# A helical minibinder for a Myxococcales S4 domain protein

The starting design was a 72-residue minibinder that laid two helices against an RNA-binding S4 domain-containing protein from Myxococcales.

Target sequence: MVAPGEKVRVDQWLTAARIFKSRTSAQEACERGHVLIEGQPVRSSRAVMVGDKIEALAPRGRTIVRVLELANKRASPALARTYYEDMSPPPPPKDPIVAARERGAGRPTKQDRRKIERFRGGF

Starting binder: SMSVKEQLKEQFRRNLALIDYLDDMEERVYAEAAAAGGPSPAQEMILKSLIAMMNAADDENDSIRKLLKALQ

Here is the predicted structure of the unmutated complex.
């Protein structure tokens, strides 16, 4: 848990929230201008505040979140999802034509895990 | 022979590979747990350990980064 008044860097938060796999990949994304807070590119050292809107180009796709809770250590995927409100657009299909054919051929019954074959780790 | 700086860079790379490996193991444990209707107590122990090990590898790489900066 983050102590009151303790600063959490955006690279730490992005890793704790499991948006990036490591602090290094989050730092590299910041260096490339792929991490925005309130529409502005930020350095990896930028302190995150509750309520910040973060946009990142992450491995899972374009990610847009509003920070709900500060954290500086990776949590379980389920707990990490409570750290933010996810406002991300759906990821594009890997092969839109094949994916569309597969969806159209199957029953409409879907579980979160089947829908999330396009997402790793059953987010 | 490798210099200390080169050894630290190598360890940094190994930690990144370890994080990738542990993340993949975590995903596989969750997949096995889902097929069985949820994680067993043993699987919950394993998941917590994998997460702790990934956090430790990140912490070690933070320290290595500071050491490499000092060696510039």

On the binder's first helix, F12 and L16 rested against target T24, I19 against S22 and Y30 against P77, while D23 and E26 formed salt bridges with target R18. On the second, I51, M54 and N55 gathered around target R74. Binder D58, D59 and D62 paired with target R74, K73 and R23, respectively, and R65 hydrogen-bonded to target Q27.

All structures and binding effects here were computed, and none was measured. Each variant was built on and compared with the template, the best design up to that point.

## 1. M54H

Binder M54 lay against target R74 and hydrogen-bonded to it through the main chain. Histidine in its place was computed to be highly unfavorable. H54 still touched R74 and bonded to the backbone of target K21, but the binder shifted, losing the hydrogen bond from its N55 to the R74 side chain. A rigid ring probably fitted here less easily than flexible methionine.

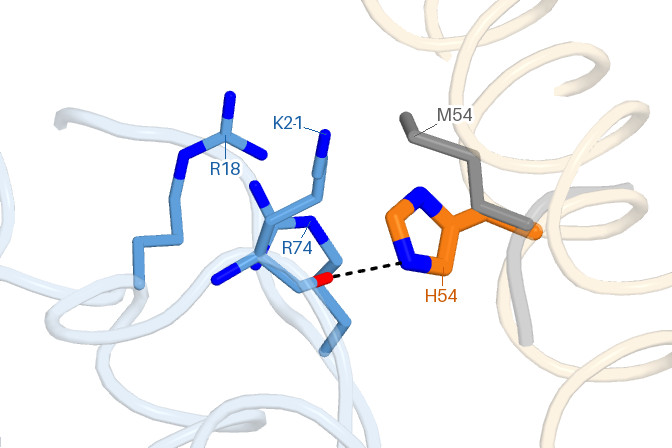
M54H with target R18, K21 and R74, showing the old side chain in gray, the new one in orange and target residues in blue. Only one of the repeated predictions is pictured each time, with dashes for its possible hydrogen bonds; some don't hold up in repeat predictions, and the text doesn't count them.

## 2. L16T/M54W

This variant replaced L16, which contacted target T24, and M54, beside target R74. It was a poorer predicted binder. T16 hardly reached T24, while W54 touched target T15 and R74 and bonded to the K21 backbone. The binder moved and lost the same N55 hydrogen bond as with histidine, again suggesting an awkward ring, although the smaller T16 may have contributed.

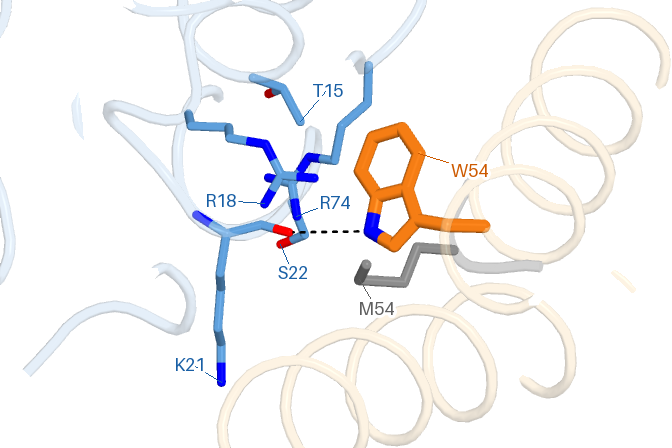
M54W near target T15, R18, K21, S22 and R74.

## 3. A34W/M54D

Binder A34 had no lasting contact with the target, whereas M54 leaned on target R74. The predicted effect of changing both was strongly negative, and the binder could not be placed reliably. Aspartate may have been too short and polar to stand in for methionine, but the bulky tryptophan could not be ruled out.

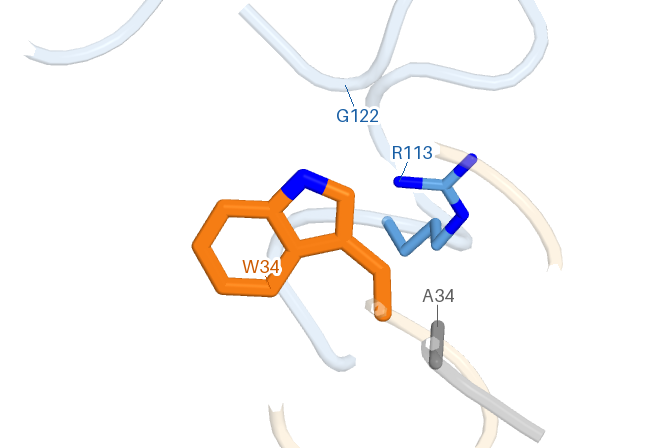
A34W near target R113 and G122, with the variant overlaid on the template's pose.

## 4. D62Q

On the second helix, D62 formed a salt bridge with target R23. Glutamine was predicted to boost binding, and this variant became the template. Q62 gave up the bridge for hydrogen bonds to target T24 and Q27, probably helped by its extra methylene. The binder also resettled: its D23 and E26 paired with target R74 and F12 met target E28, while L16 and I51 lost contacts.

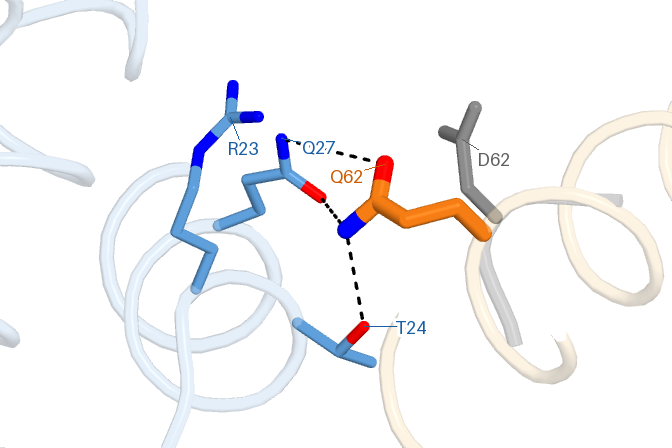
D62Q with target R23, T24 and Q27, the old binder overlaid on the new pose.

## 5. I19Q/D20E

Binder I19 nestled against target K21 and S22, and D20 formed a salt bridge with K21. Mutating the pair was computed to be unfavorable. E20 kept the bridge, but Q19 only grazed its neighbors, and binder D23 and E27 lost their bridges to target R18. Loss of isoleucine's nonpolar contact was a plausible cause, though neither mutation was tested alone.

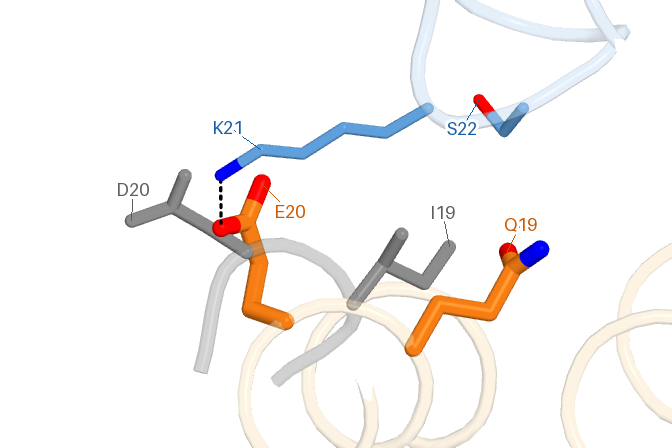
I19Q and D20E beside target K21 and S22.

## 6. D20E/D58L

Here D20, the partner of target K21, was changed along with D58, which touched target S22 and hydrogen-bonded to T24 and the R23 and T24 backbone. The combination was predicted to diminish binding sharply, and no dependable pose emerged. Leucine cannot accept those hydrogen bonds, making it the likelier culprit, especially as E20 had kept its bridge in variant 5.

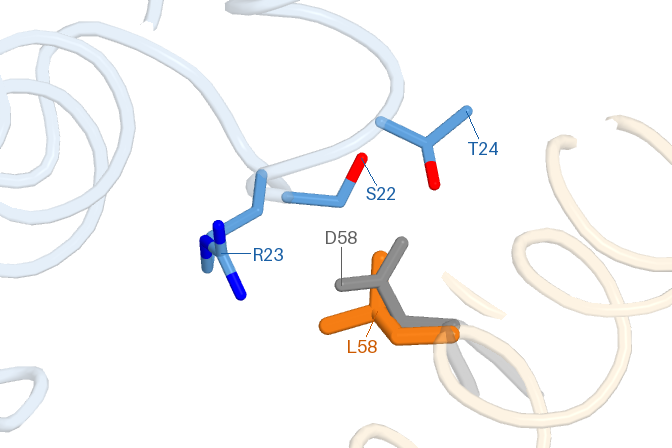
D58L near target S22, R23 and T24, with the variant overlaid on the template's pose.

## 7. M54E

In this template, M54 only brushed target K21 and R74. The predicted effect of glutamate was negative. E54 lay against R74 and bonded to it through the main chain, but the binder shifted and its D23 and E26 lost their salt bridges to that arginine. The new contacts apparently did not make up for those lost.

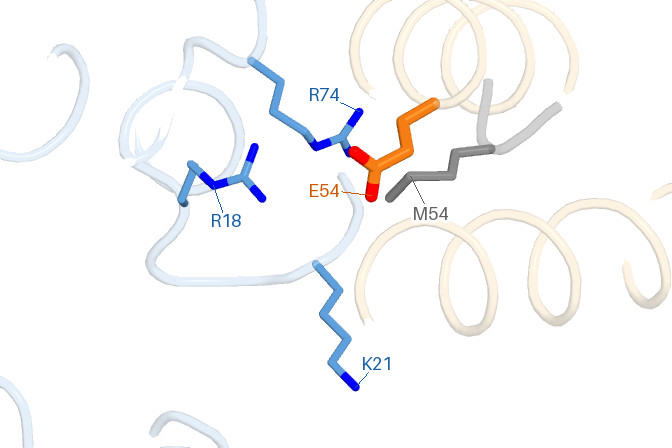
M54E with target R18, K21 and R74.

## 8. D58H

This mutation altered only D58, which hydrogen-bonded at target R23 and T24. The variant was a far poorer predicted binder, with no trustworthy placement on the target. Backbone NH groups at the start of a helix, as here, welcome a small, negatively charged acceptor, and histidine, like leucine, presumably could not fill that role.

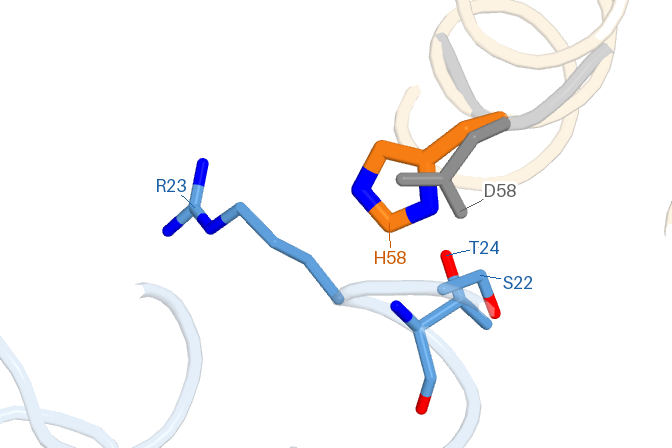
D58H near target S22, R23 and T24, with the variant overlaid on the template's pose.

## 9. M54E/R65V

Binder M54 made glancing contact with target K21 and R74, and R65 formed a salt bridge with target E31. Replacing both was computed to be unfavorable. E54 sat as in variant 7, V65 had no steady partner, and binder D23 again parted from R74. Since M54E alone was already predicted to diminish binding, valine's share remained unclear.

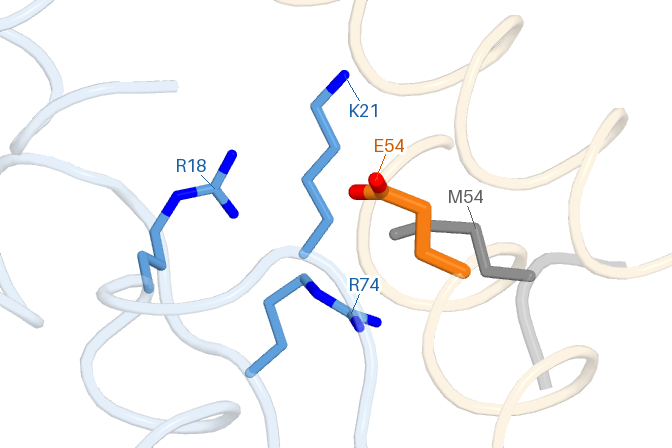
M54E with target R18, K21 and R74.

## 10. D20Q/Q62T

Before these mutations, D20 paired with target K21, and Q62 hydrogen-bonded to target T24 and Q27. The predicted effect was heavily negative. Neutral Q20 scarcely met K21, and T62 bonded only to target R23 as the binder moved. The missing charge at position 20, the shorter reach at 62, or both could have been responsible.

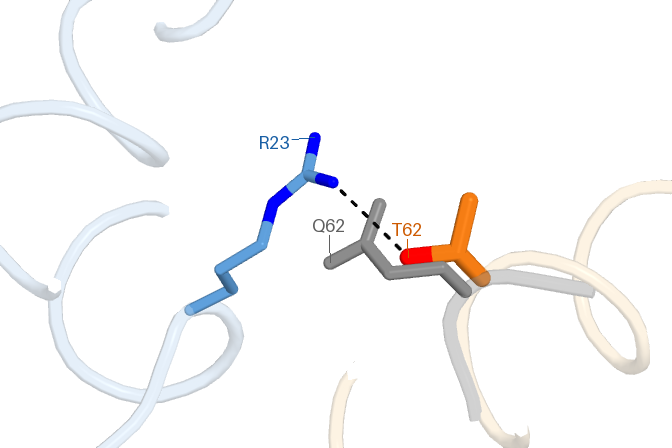
Q62T with target R23, the old binder overlaid on the new pose.

## 11. Y30D

Binder Y30 rested on target S76 and P77. With aspartate there, predicted binding was essentially unchanged, and the template was kept. D30 made little contact with P77, but the binder adjusted so that its E26 met P77 and its L16 regained target T24. The aromatic ring seemed dispensable, perhaps because other contacts compensated.

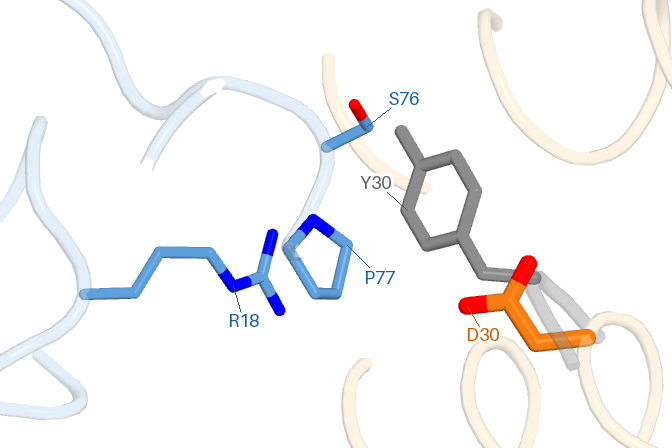
Y30D near target R18, S76 and P77.

## 12. F12Q/Q62E

Binder F12 touched target T24 and E28, while Q62 hydrogen-bonded to T24 and Q27. The double mutant was a better predicted binder and became the template. Q12 had no persistent contact, but E62 lay along target R23, formed a salt bridge with it and still bonded to Q27. Binder L16 and I51 returned to target T24 and R74, while binder D23 and E26 released R74. Glutamate plausibly combined aspartate's charge with glutamine's reach, though F12Q may also have helped.

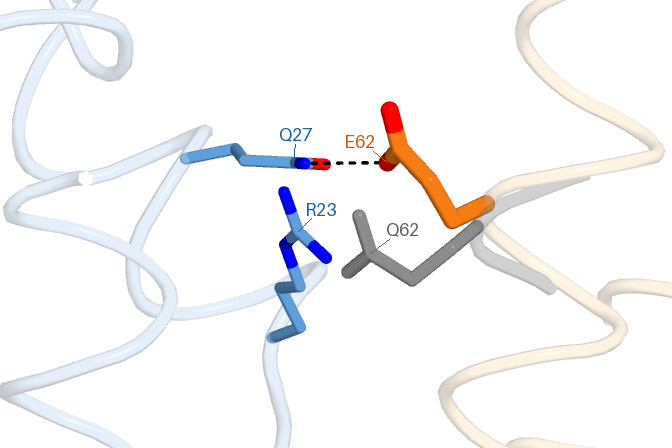
Q62E with target R23 and Q27, the old binder overlaid on the new pose.

## 13. Q7R/A34E

Neither Q7 nor A34, both on the binder's first helix, made steady contact with the target. The mutations were computed to be about neutral and were not carried forward. R7 and E34 found no partners either, which probably explained why the added charges mattered so little.

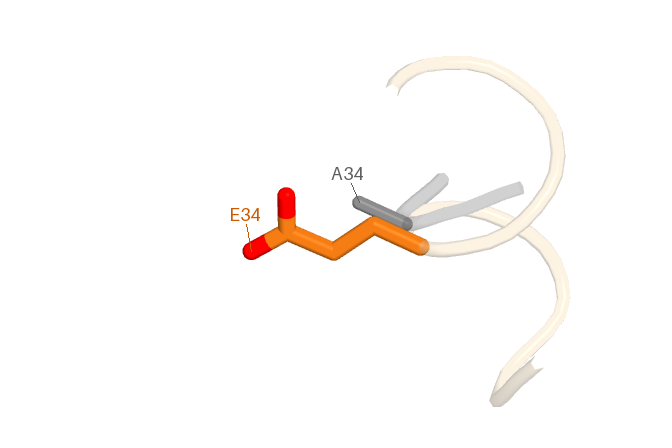
A34E, with no target residue close enough to be drawn.

## 14. M54E

In the updated template, M54 again lay against target R74 and bonded to it through the main chain. Glutamate was predicted to diminish binding, even though E54 formed salt bridges with target R18 and R74. The contacts alone did not explain this. One possibility was the cost of stripping water from another acid near arginines that already had acidic partners.

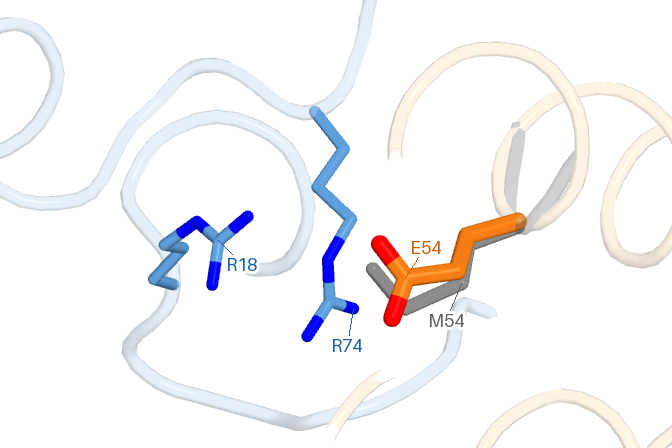
M54E with target R18 and R74.

## 15. K9E/R65K

Binder K9 had no regular contact, and R65 touched target Q27 while sitting near the like charge of target R9. The predicted effect was positive, and both mutations entered the template. E9 remained without a partner, K65 hydrogen-bonded to target T24 and Q27, and binder D58 gained contact with target S22. Lysine may have fitted better and eased the repulsion, while E9 made the binder more negative opposite a basic surface. Their contributions were not separated.

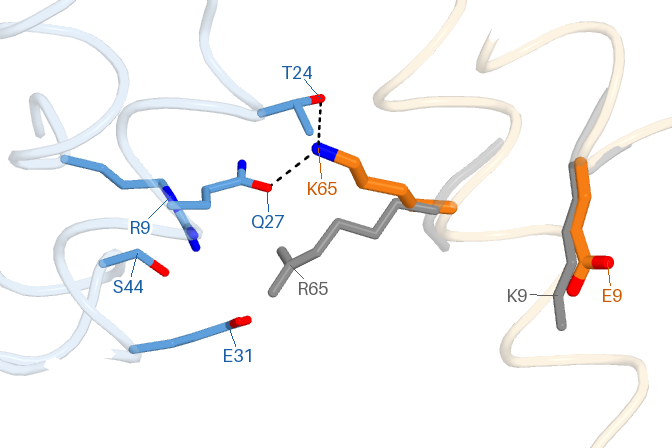
R65K and K9E with target R9, T24, Q27, E31 and S44.

## 16. E26N/I51E

Binder E26 paired with target R18 and touched P77, while I51 covered target R74, A75 and S76. This variant was a poorer predicted binder. N26 kept only a hydrogen bond to R18, and E51 made slight contact with R74. The binder shifted, and its M54 and N55 lost their backbone-mediated bonds to R74. Isoleucine's nonpolar surface may have steadied that loop, but the lost salt bridge could also have mattered.

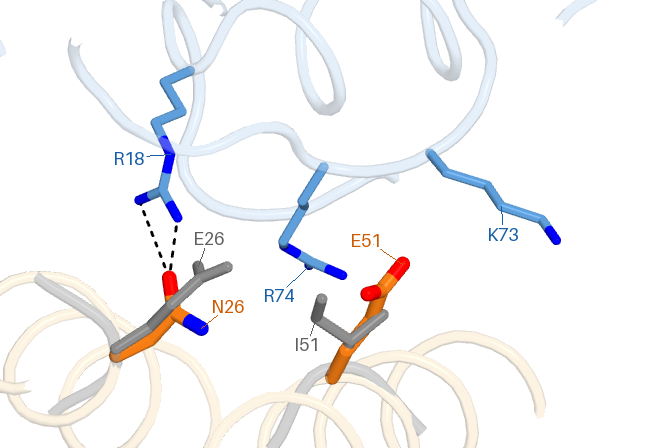
I51E and E26N with target R18, K73 and R74, the old binder overlaid on the new pose.

## 17. E26Q/E62D

Binder E26 formed a salt bridge with target R18, and E62 lay along target R23, pairing with it and bonding to Q27. Together the mutations were computed to be very unfavorable. Q26 merely hydrogen-bonded to R18. D62 kept both polar interactions but no longer nestled against R23, and binder K65 lost its bond to target T24. Lost charge at 26 and lost length at 62 may have compounded each other.

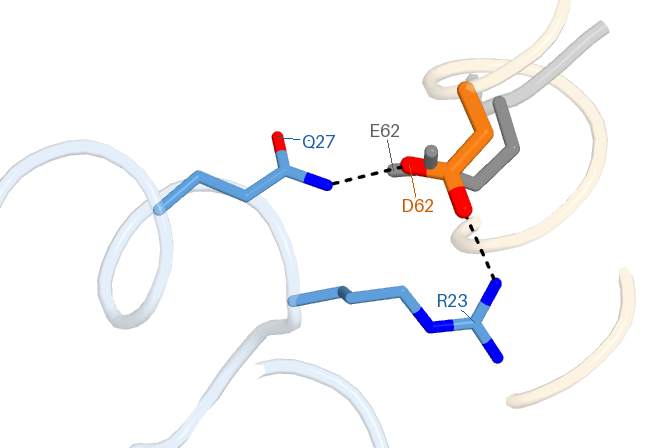
E62D with target R23 and Q27.

## 18. L16M/E62Q

The mutated residues were L16, against target T24, and E62, the partner of target R23 and Q27. The predicted effect was negative. M16 reached target S22 as well as T24, while Q62 kept its contacts except for the salt bridge, and binder K65 lost its bond to T24. Read with variant 12, this suggested a preference for charge at 62, although neither comparison isolated it.

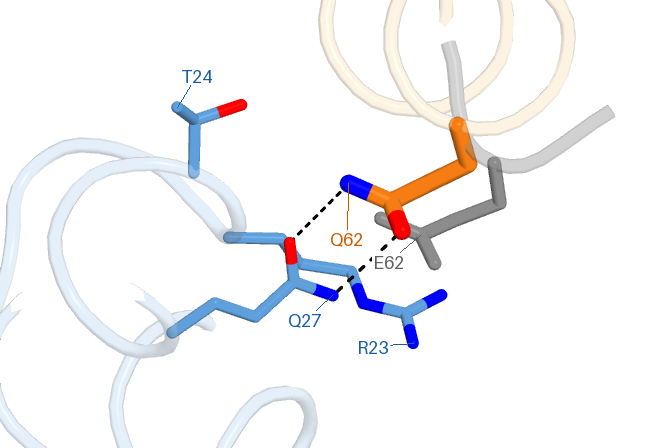
E62Q with target R23, T24 and Q27.

## 19. D59G

Binder D59 formed a salt bridge with target K73. Glycine was predicted to diminish binding greatly. G59 made no steady contact, and the binder shifted, pulling its L16 off target T24 and its I51 off target R74 and A75. Besides removing the charge pair, glycine may have loosened the helix that carried much of the interface.

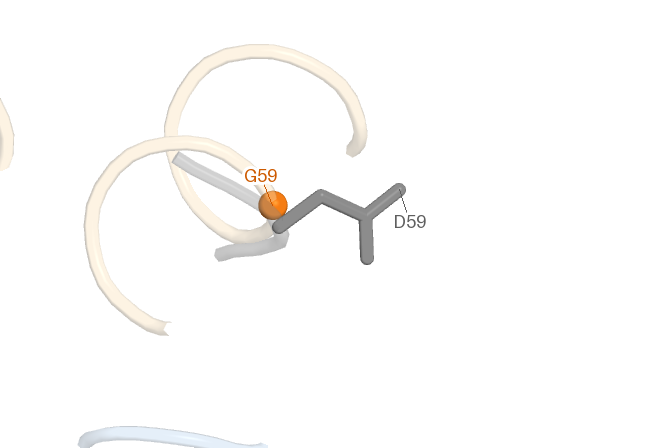
D59G, the old binder overlaid on the new pose, with no target residue close enough to be drawn.

## The best design

Variant 15 was the best overall, carrying K9E/F12Q/D62E/R65K relative to the start. It was a far better predicted binder than the starting design, and its interface was modelled with confidence.

Final binder: SMSVKEQLEEQQRRNLALIDYLDDMEERVYAEAAAAGGPSPAQEMILKSLIAMMNAADDENESIKKLLKALQ

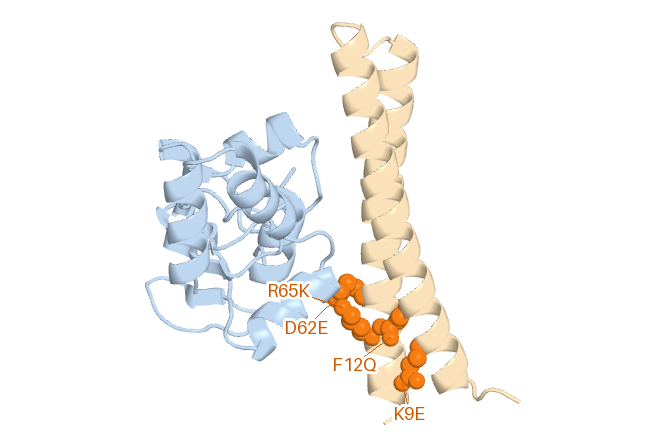
The final complex, with the target in pale blue, the binder in pale orange and the side chains that differ from the start as orange spheres.

## What the predictions favored

The predictions favored acids placed against the target's basic residues. On the binder's second helix, this meant a compact aspartate at 58 for the target R23 backbone and R74, aspartate at 59 for K73, and the longer glutamate at 62 for R23 and Q27. Lysine at 65 suited target T24 and Q27. On the first helix, binder D20 paired with target K21, and D23 and E26 with R18. Variants that neutralized 20 or 26 were poorer predicted binders, though each carried a second mutation.

Around target R74, the preferred set was uncharged: binder I51 and M54 for packing, and N55, which was never varied, for hydrogen bonds. Leucine at 16 supplied nonpolar contact with target T24, whereas the aromatic rings at 12 and 30 appeared dispensable.

The changes to avoid were rings or acids at 54, bulkier uncharged residues at 58 and glycine at 59, and probably also polar residues at 19 or 51 and short side chains at 62. Even on this basic surface, an extra salt bridge did not guarantee better predicted binding.